Mutational analysis of a minibinder against TusC

An exposed leucine on a helix gives a hydrophobic center to a largely polar site on TusC, a sulfurtransferase complex subunit from Gammaproteobacteria. A 64-residue minibinder meets this site with its β-strands. All complexes here are models, and the binding outcomes are predicted from them rather than measured.

Target sequence: MRKKILLVSRHAPYGSSLAREAIDAALAAAIYDQDLSILFMDDGIFQLLKNQNAQEIQQKDIGSVLSALTYYDIEKIYLHKESLAQRQIALNELIIEDLYELNNTEVASLLNQQDQILSF

Starting binder: SPKVFLYTPDEELEKEAEKFFEELSKEIDDPEEIADRFLEKFGDDKIDDITVAAGDIYVFFKAN

That leucine, target Leu111, initially lies against binder Ala53, Tyr58 and Phe60. Each step mutates the running best binder, and only favored mutations are carried forward.

Step 1. The mutations p.Asp48Leu/p.Ala63Tyr replace a strand 2 aspartate hydrogen-bonded to target Asn104 and a loop alanine grazing target Glu82. The calculation strongly disfavors them. No reliable binding arrangement emerges, possibly because a polar bond is lost or the tyrosine crowds the interface.

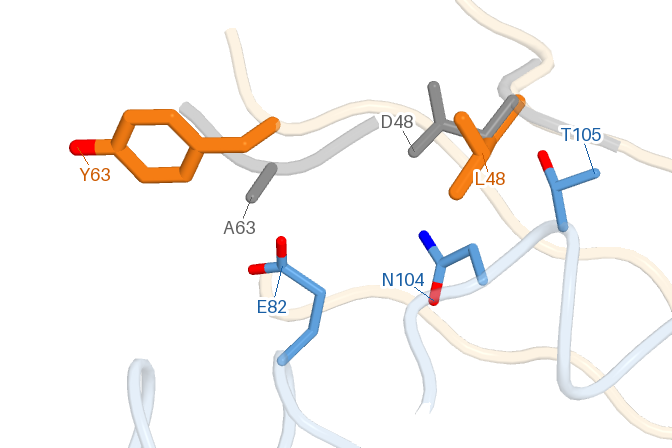
The p.Asp48Leu/p.Ala63Tyr variant is overlaid on the earlier pose, with old side chains gray, new ones orange, and target Glu82, Asn104 and Thr105 blue. In every panel, a dashed line is a polar contact in that particular model; the text goes by what most predictions agree on, which may be fewer bonds.

Step 2. In p.Pro9Asn/p.Phe61Gln, the original loop proline just reaches target Gln86, and the strand 3 phenylalanine just reaches target Asn104. The pair is expected to reduce affinity. Placement becomes uncertain, suggesting that proline rigidity or aromatic packing supports the binder's own shape.

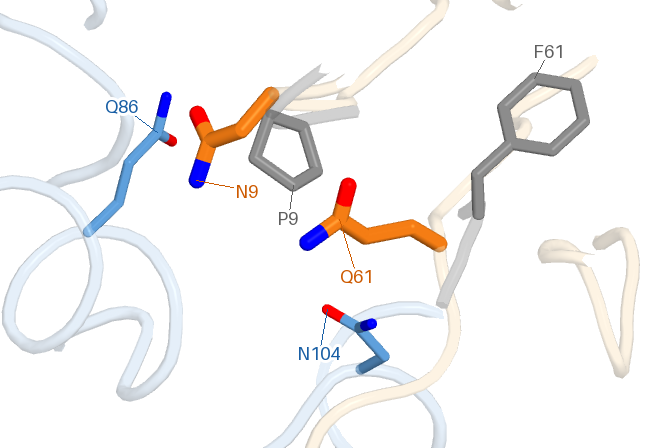
An overlay shows p.Pro9Asn/p.Phe61Gln near target Gln86 and Asn104.

Step 3. Alone, p.Ala63Arg enlarges the alanine that skims target Glu82. A large reduction in affinity is expected. The binder cannot be placed reliably despite the potential charge pairing, so this loop position may have little room.

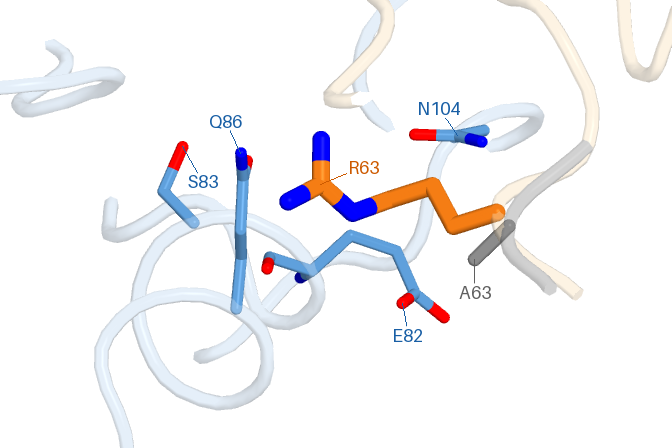
The p.Ala63Arg variant is superimposed beside target Glu82, Ser83 and Gln86.

Step 4. On strand 3, p.Tyr58Phe/p.Phe60Asn alters rings resting on target Leu111, with binder Phe60 also covering target Asn104, Val107 and Ala108. The calculation heavily disfavors the variant. Its docking is unresolved, plausibly because a small amide cannot cover this nonpolar patch.

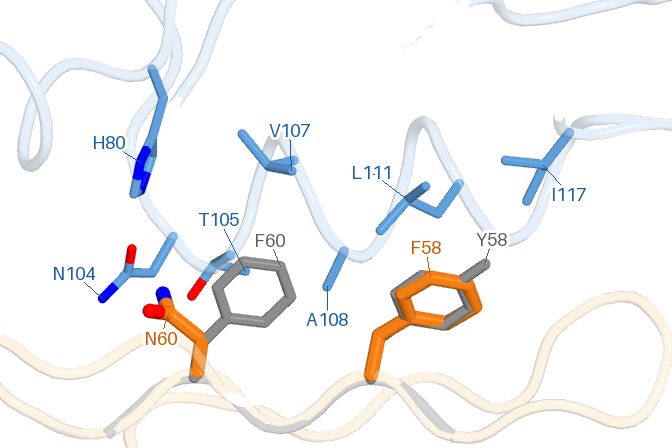
An overlay places p.Tyr58Phe/p.Phe60Asn by target Val107, Ala108 and Leu111.

Step 5. The pair p.Asp49Glu/p.Tyr58Phe lengthens a strand 2 acid touching target Thr105 and Ala108 and removes the hydroxyl from a ring on target Leu111. Favored by the calculation, it becomes the running best. Binder Glu49 hydrogen-bonds to target Thr105, and binder Phe58 adds contact with target Ile117. Elsewhere, binder Phe5 meets target Ser119, and the binder Leu6 backbone bonds to target Arg10. Longer reach, a less polar ring or both may explain the gain.

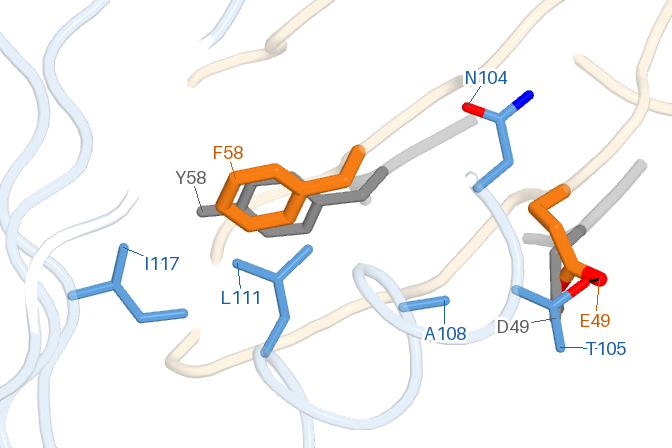
Target Thr105, Leu111 and Ile117 accompany p.Asp49Glu/p.Tyr58Phe.

Step 6. At the amino terminus, p.Ser1Gly/p.Pro2Arg replaces residues without persistent target contacts. Affinity is expected to fall. The new residues also lack such contacts, so the interface offers no explanation.

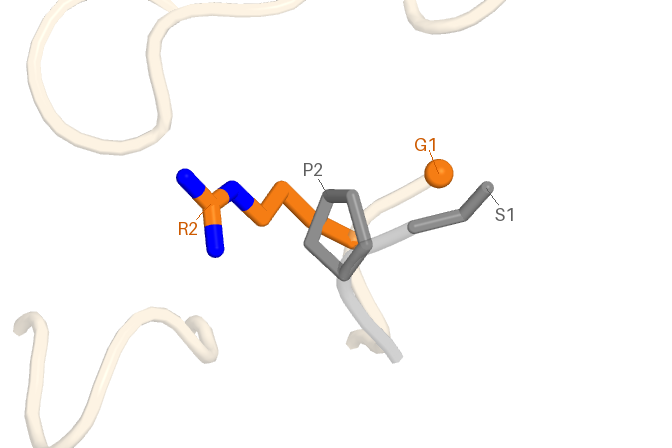
The p.Ser1Gly/p.Pro2Arg site has no target residue near enough to draw.

Step 7. On strand 1, p.Phe5Met/p.Tyr7Leu removes a phenylalanine touching target Arg10 and Ser119. It also removes a tyrosine that lies along target His80, Glu82 and Ser83 and hydrogen-bonds to target Gln86 and the Glu82 backbone. The calculation disfavors this combination. Binder Met5 retains only target Arg10, while binder Leu7 meets only target Met41. Lost hydrogen bonds and aromatic surface may both contribute.

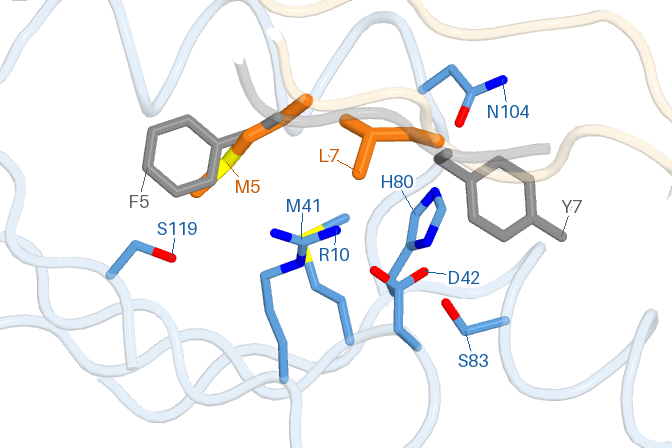
The p.Phe5Met/p.Tyr7Leu pair appears with target Arg10, Met41, His80 and Ser119.

Step 8. The mutations p.Ile50Val/p.Thr51Ala shorten a strand 2 isoleucine with no lasting target contact and a threonine that touches target Ala108 and hydrogen-bonds to target Asn112. They are expected to reduce affinity sharply. No dependable complex is modeled, perhaps through loss of the hydroxyl or looser packing within the binder.

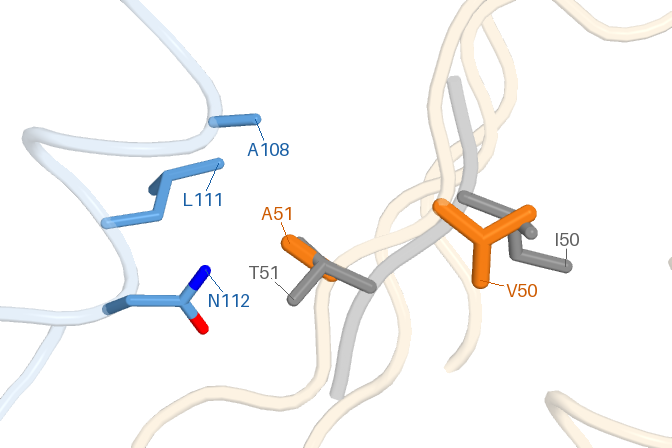
Target Ala108, Leu111 and Asn112 are drawn with p.Ile50Val/p.Thr51Ala.

Step 9. With p.Ala54Lys, a loop alanine touching target Ile117 becomes long and positively charged. The mutation is expected to enhance affinity and joins the running best. The lysine keeps that contact, lies against target Asp115 and hydrogen-bonds to its backbone. A hydrocarbon stem ending in an amine probably suits this mixed surface.

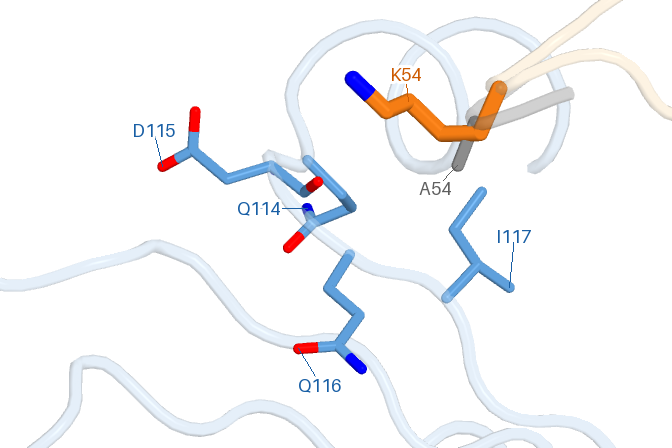
The p.Ala54Lys mutation is shown beside target Asp115 and Ile117.

Step 10. In p.Ala53Tyr/p.Phe60Gln, both original residues contact target Leu111, and the phenylalanine also meets target Asn104 and Val107. The variant is strongly disfavored by the calculation. Its position is indeterminate, which could reflect crowding at binder position 53 or lost hydrophobic cover at 60.

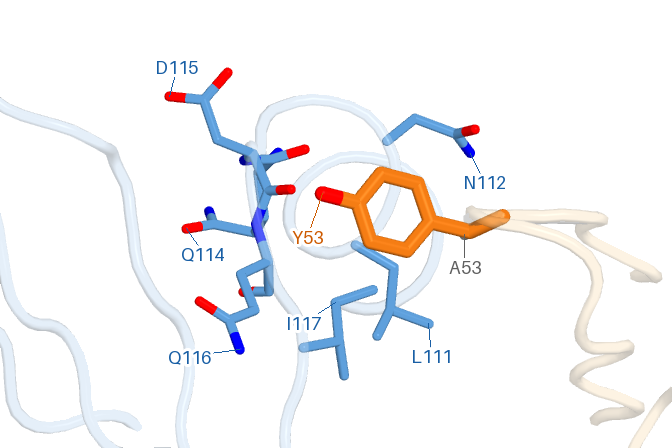
An overlay shows p.Ala53Tyr near target Leu111, Asn112 and Ile117.

Step 11. The pair p.Tyr7Thr/p.Thr8Asn changes the tyrosine, now against target Met41, His80 and Glu82 and bonded to Gln86 and the Glu82 backbone, and a loop threonine brushing target Gln86. The calculation favors it, making it the running best. Binder Thr7 keeps target Met41 and hydrogen-bonds to target Asp42, while binder Asn8 takes over the backbone bond and touches target Gln86. The neighbors appear to divide the tyrosine's role, outweighing losses such as the contact between binder Phe60 and target Leu111.

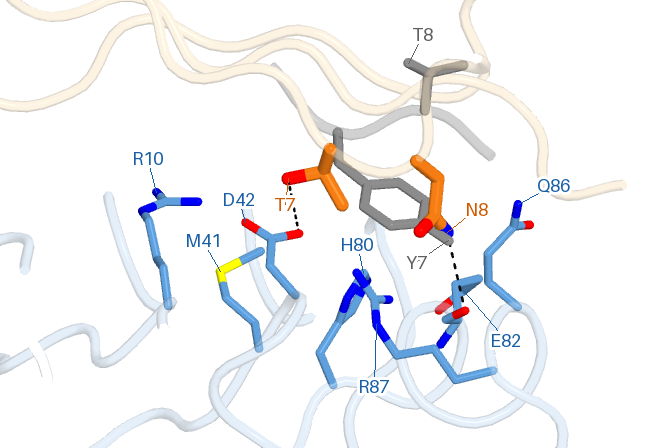
Target Met41, Asp42, Glu82 and Gln86 appear with p.Tyr7Thr/p.Thr8Asn.

Step 12. The mutations p.Asn8Tyr/p.Lys54His replace residues bonded to the target backbone at Glu82 and Asp115, respectively. Much lower affinity is expected. Binder Tyr8 instead makes a backbone hydrogen bond with target Gln86, and binder His54 bonds to the backbone of target Gln114. The rings may be poorly shaped to reach the original partners.

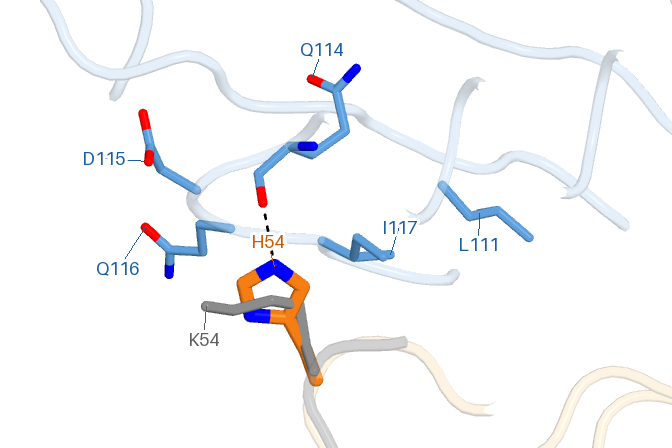
The p.Lys54His mutation is drawn with target Gln114, Asp115 and Ile117.

Step 13. In p.Val52Leu/p.Lys54Trp, the outgoing valine lightly contacts target Asn112, and the lysine engages target Asp115 and Ile117. The calculation disfavors the pair by a wide margin. No trustworthy arrangement results, possibly because of added bulk or the missing amine.

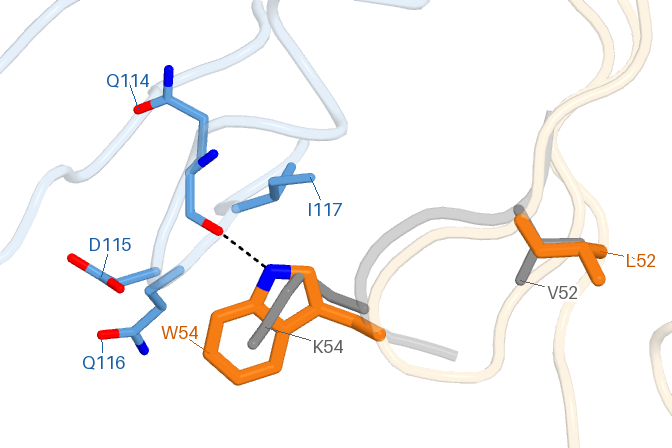
Target Gln114 through Ile117 are shown with p.Val52Leu/p.Lys54Trp.

Step 14. The pair p.Leu6Gln/p.Lys54Asn changes that same lysine and a strand 1 leucine grazing target Asp42. It is expected to reduce affinity greatly. Binder Gln6 makes only marginal contacts, binder Asn54 keeps only target Ile117, and binder Asn8 loses its bond to target Glu82. Asparagine at 54 is probably too short to reach target Asp115.

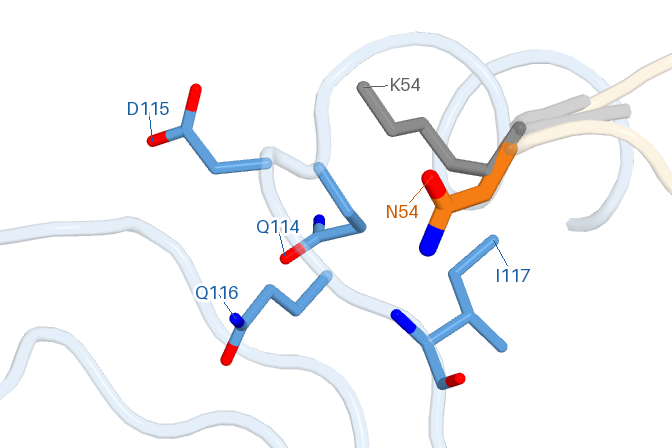
The p.Lys54Asn mutation appears near target Asp115 and Ile117.

Step 15. By itself, p.Leu6Lys puts a charge on the position skimming target Asp42. The calculation disfavors it. The lysine only brushes target Arg10 and Asp42, and binder Asn8 again loses its backbone partner, suggesting that the leucine helps position the adjoining loop.

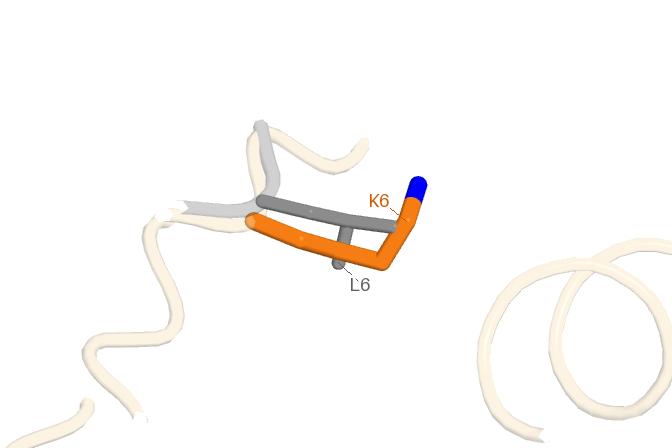
The p.Leu6Lys site is shown with no target residue in drawing range.

Step 16. The mutations p.Thr7Glu/p.Phe58Met replace the threonine bonded to target Asp42 and a ring contacting target Leu111. A steep drop in affinity is expected. Binder Glu7 forms a salt bridge with target Arg10 but approaches negatively charged Asp42, while binder Met58 touches target Met41 and Leu111. The binder Asn8 bond also disappears. Repulsion and lost contacts may outweigh the salt bridge.

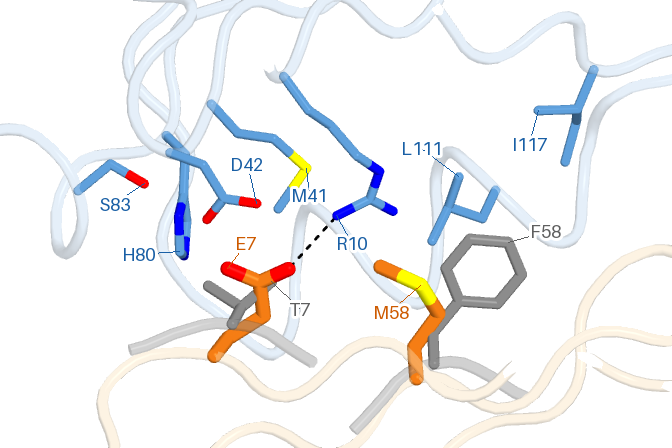
Target Arg10, Met41, Asp42 and Leu111 accompany p.Thr7Glu/p.Phe58Met.

Step 17. In p.Thr7Tyr/p.Phe60Ser, the threonine beside target Met41 and Asp42 reverts, and the ring against target His80, Asn104 and Val107 is removed. The calculation strongly disfavors the result. The binding geometry is uncertain; serine may leave a gap, and tyrosine may fit poorly beside binder Asn8.

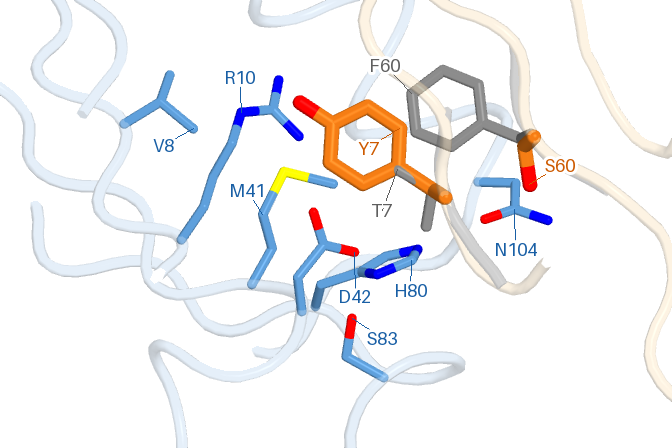
An overlay places p.Thr7Tyr/p.Phe60Ser near target Met41, Asp42, His80 and Asn104.

Step 18. The pair p.Phe58Leu/p.Phe60Tyr alters one ring on target Leu111 and another on target His80, Asn104 and Val107. It is expected to reduce affinity substantially. The binder finds no convincing placement, suggesting that strand 3 is sensitive even to conservative changes.

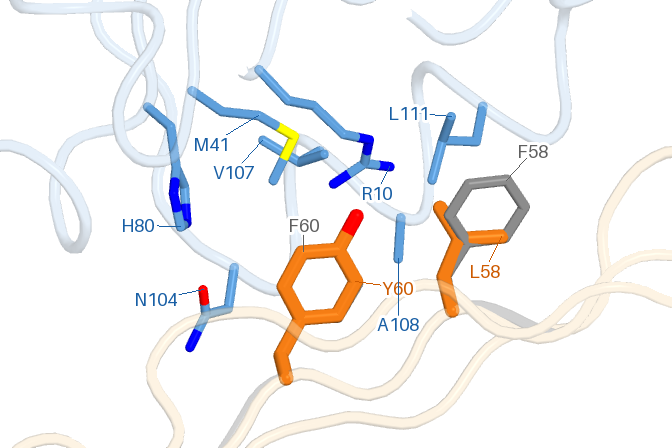
The p.Phe58Leu/p.Phe60Tyr variant is superimposed by target His80, Val107 and Leu111.

Step 19. The mutations p.Asn8Thr/p.Glu49Pro replace the hydrogen-bond partners of the target's Glu82 backbone and Thr105. They are heavily disfavored by the calculation. No reliable contacts can be assigned, but threonine may lack reach, and proline may distort strand 2.

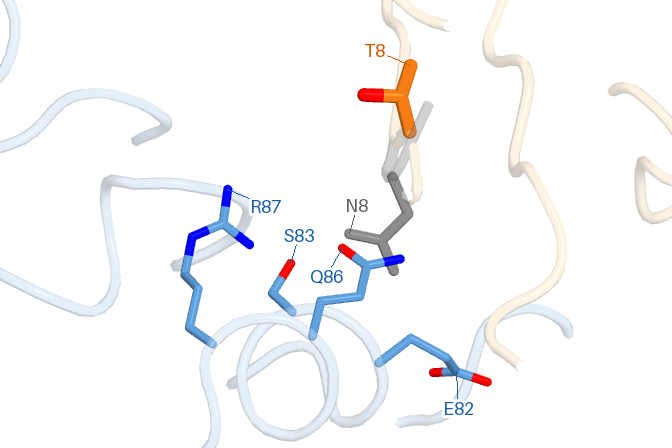
The p.Asn8Thr mutation is shown with target Glu82, Ser83, Gln86 and Arg87.

The overall best design comes from step 11 and carries p.Tyr7Thr/p.Thr8Asn/p.Asp49Glu/p.Ala54Lys/p.Tyr58Phe. The calculation strongly favors it over the start and models its interface with confidence.

Final binder: SPKVFLTNPDEELEKEAEKFFEELSKEIDDPEEIADRFLEKFGDDKIDEITVAKGDIFVFFKAN

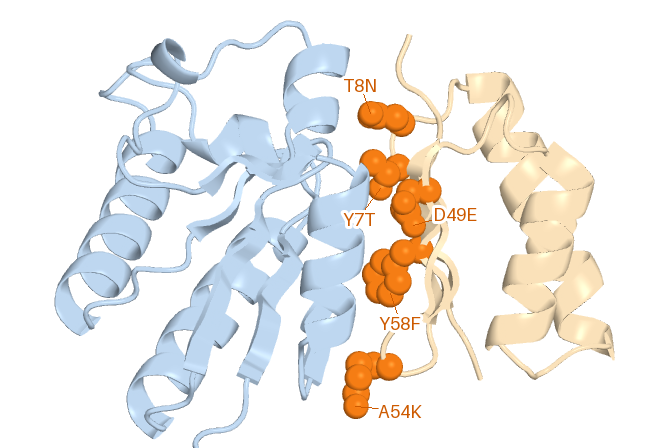
The final complex shows the target in pale blue and the binder in pale orange, with side chains differing from the start as orange spheres.

Against TusC, the predictions favor a closely fitted nonpolar center bordered by hydrogen bonds. Binder Ala53 and Phe58 cover target Leu111, while binder Phe60 meets target His80, Asn104 and Val107. Along strand 2, polar Asp48, Glu49 and Thr51 bond to target Asn104, Thr105 and Asn112, respectively. One edge suits a long, flexible donor, binder Lys54, that reaches the backbone of target Asp115. The other suits compact polar residues, binder Thr7 and Asn8, facing target Asp42 and the Glu82 backbone, with aromatic binder Phe5 against target Arg10 and Ser119.

In the binder, single mutations argue against lysine at position 6 and arginine at 63. The predictions also discourage more polar residues at 60, an acid at 7, rings or a short amide at 54, bulk at 53, proline at 49 and loss of the hydroxyl at 51, although these inferences rest on paired mutations whose individual effects remain unresolved.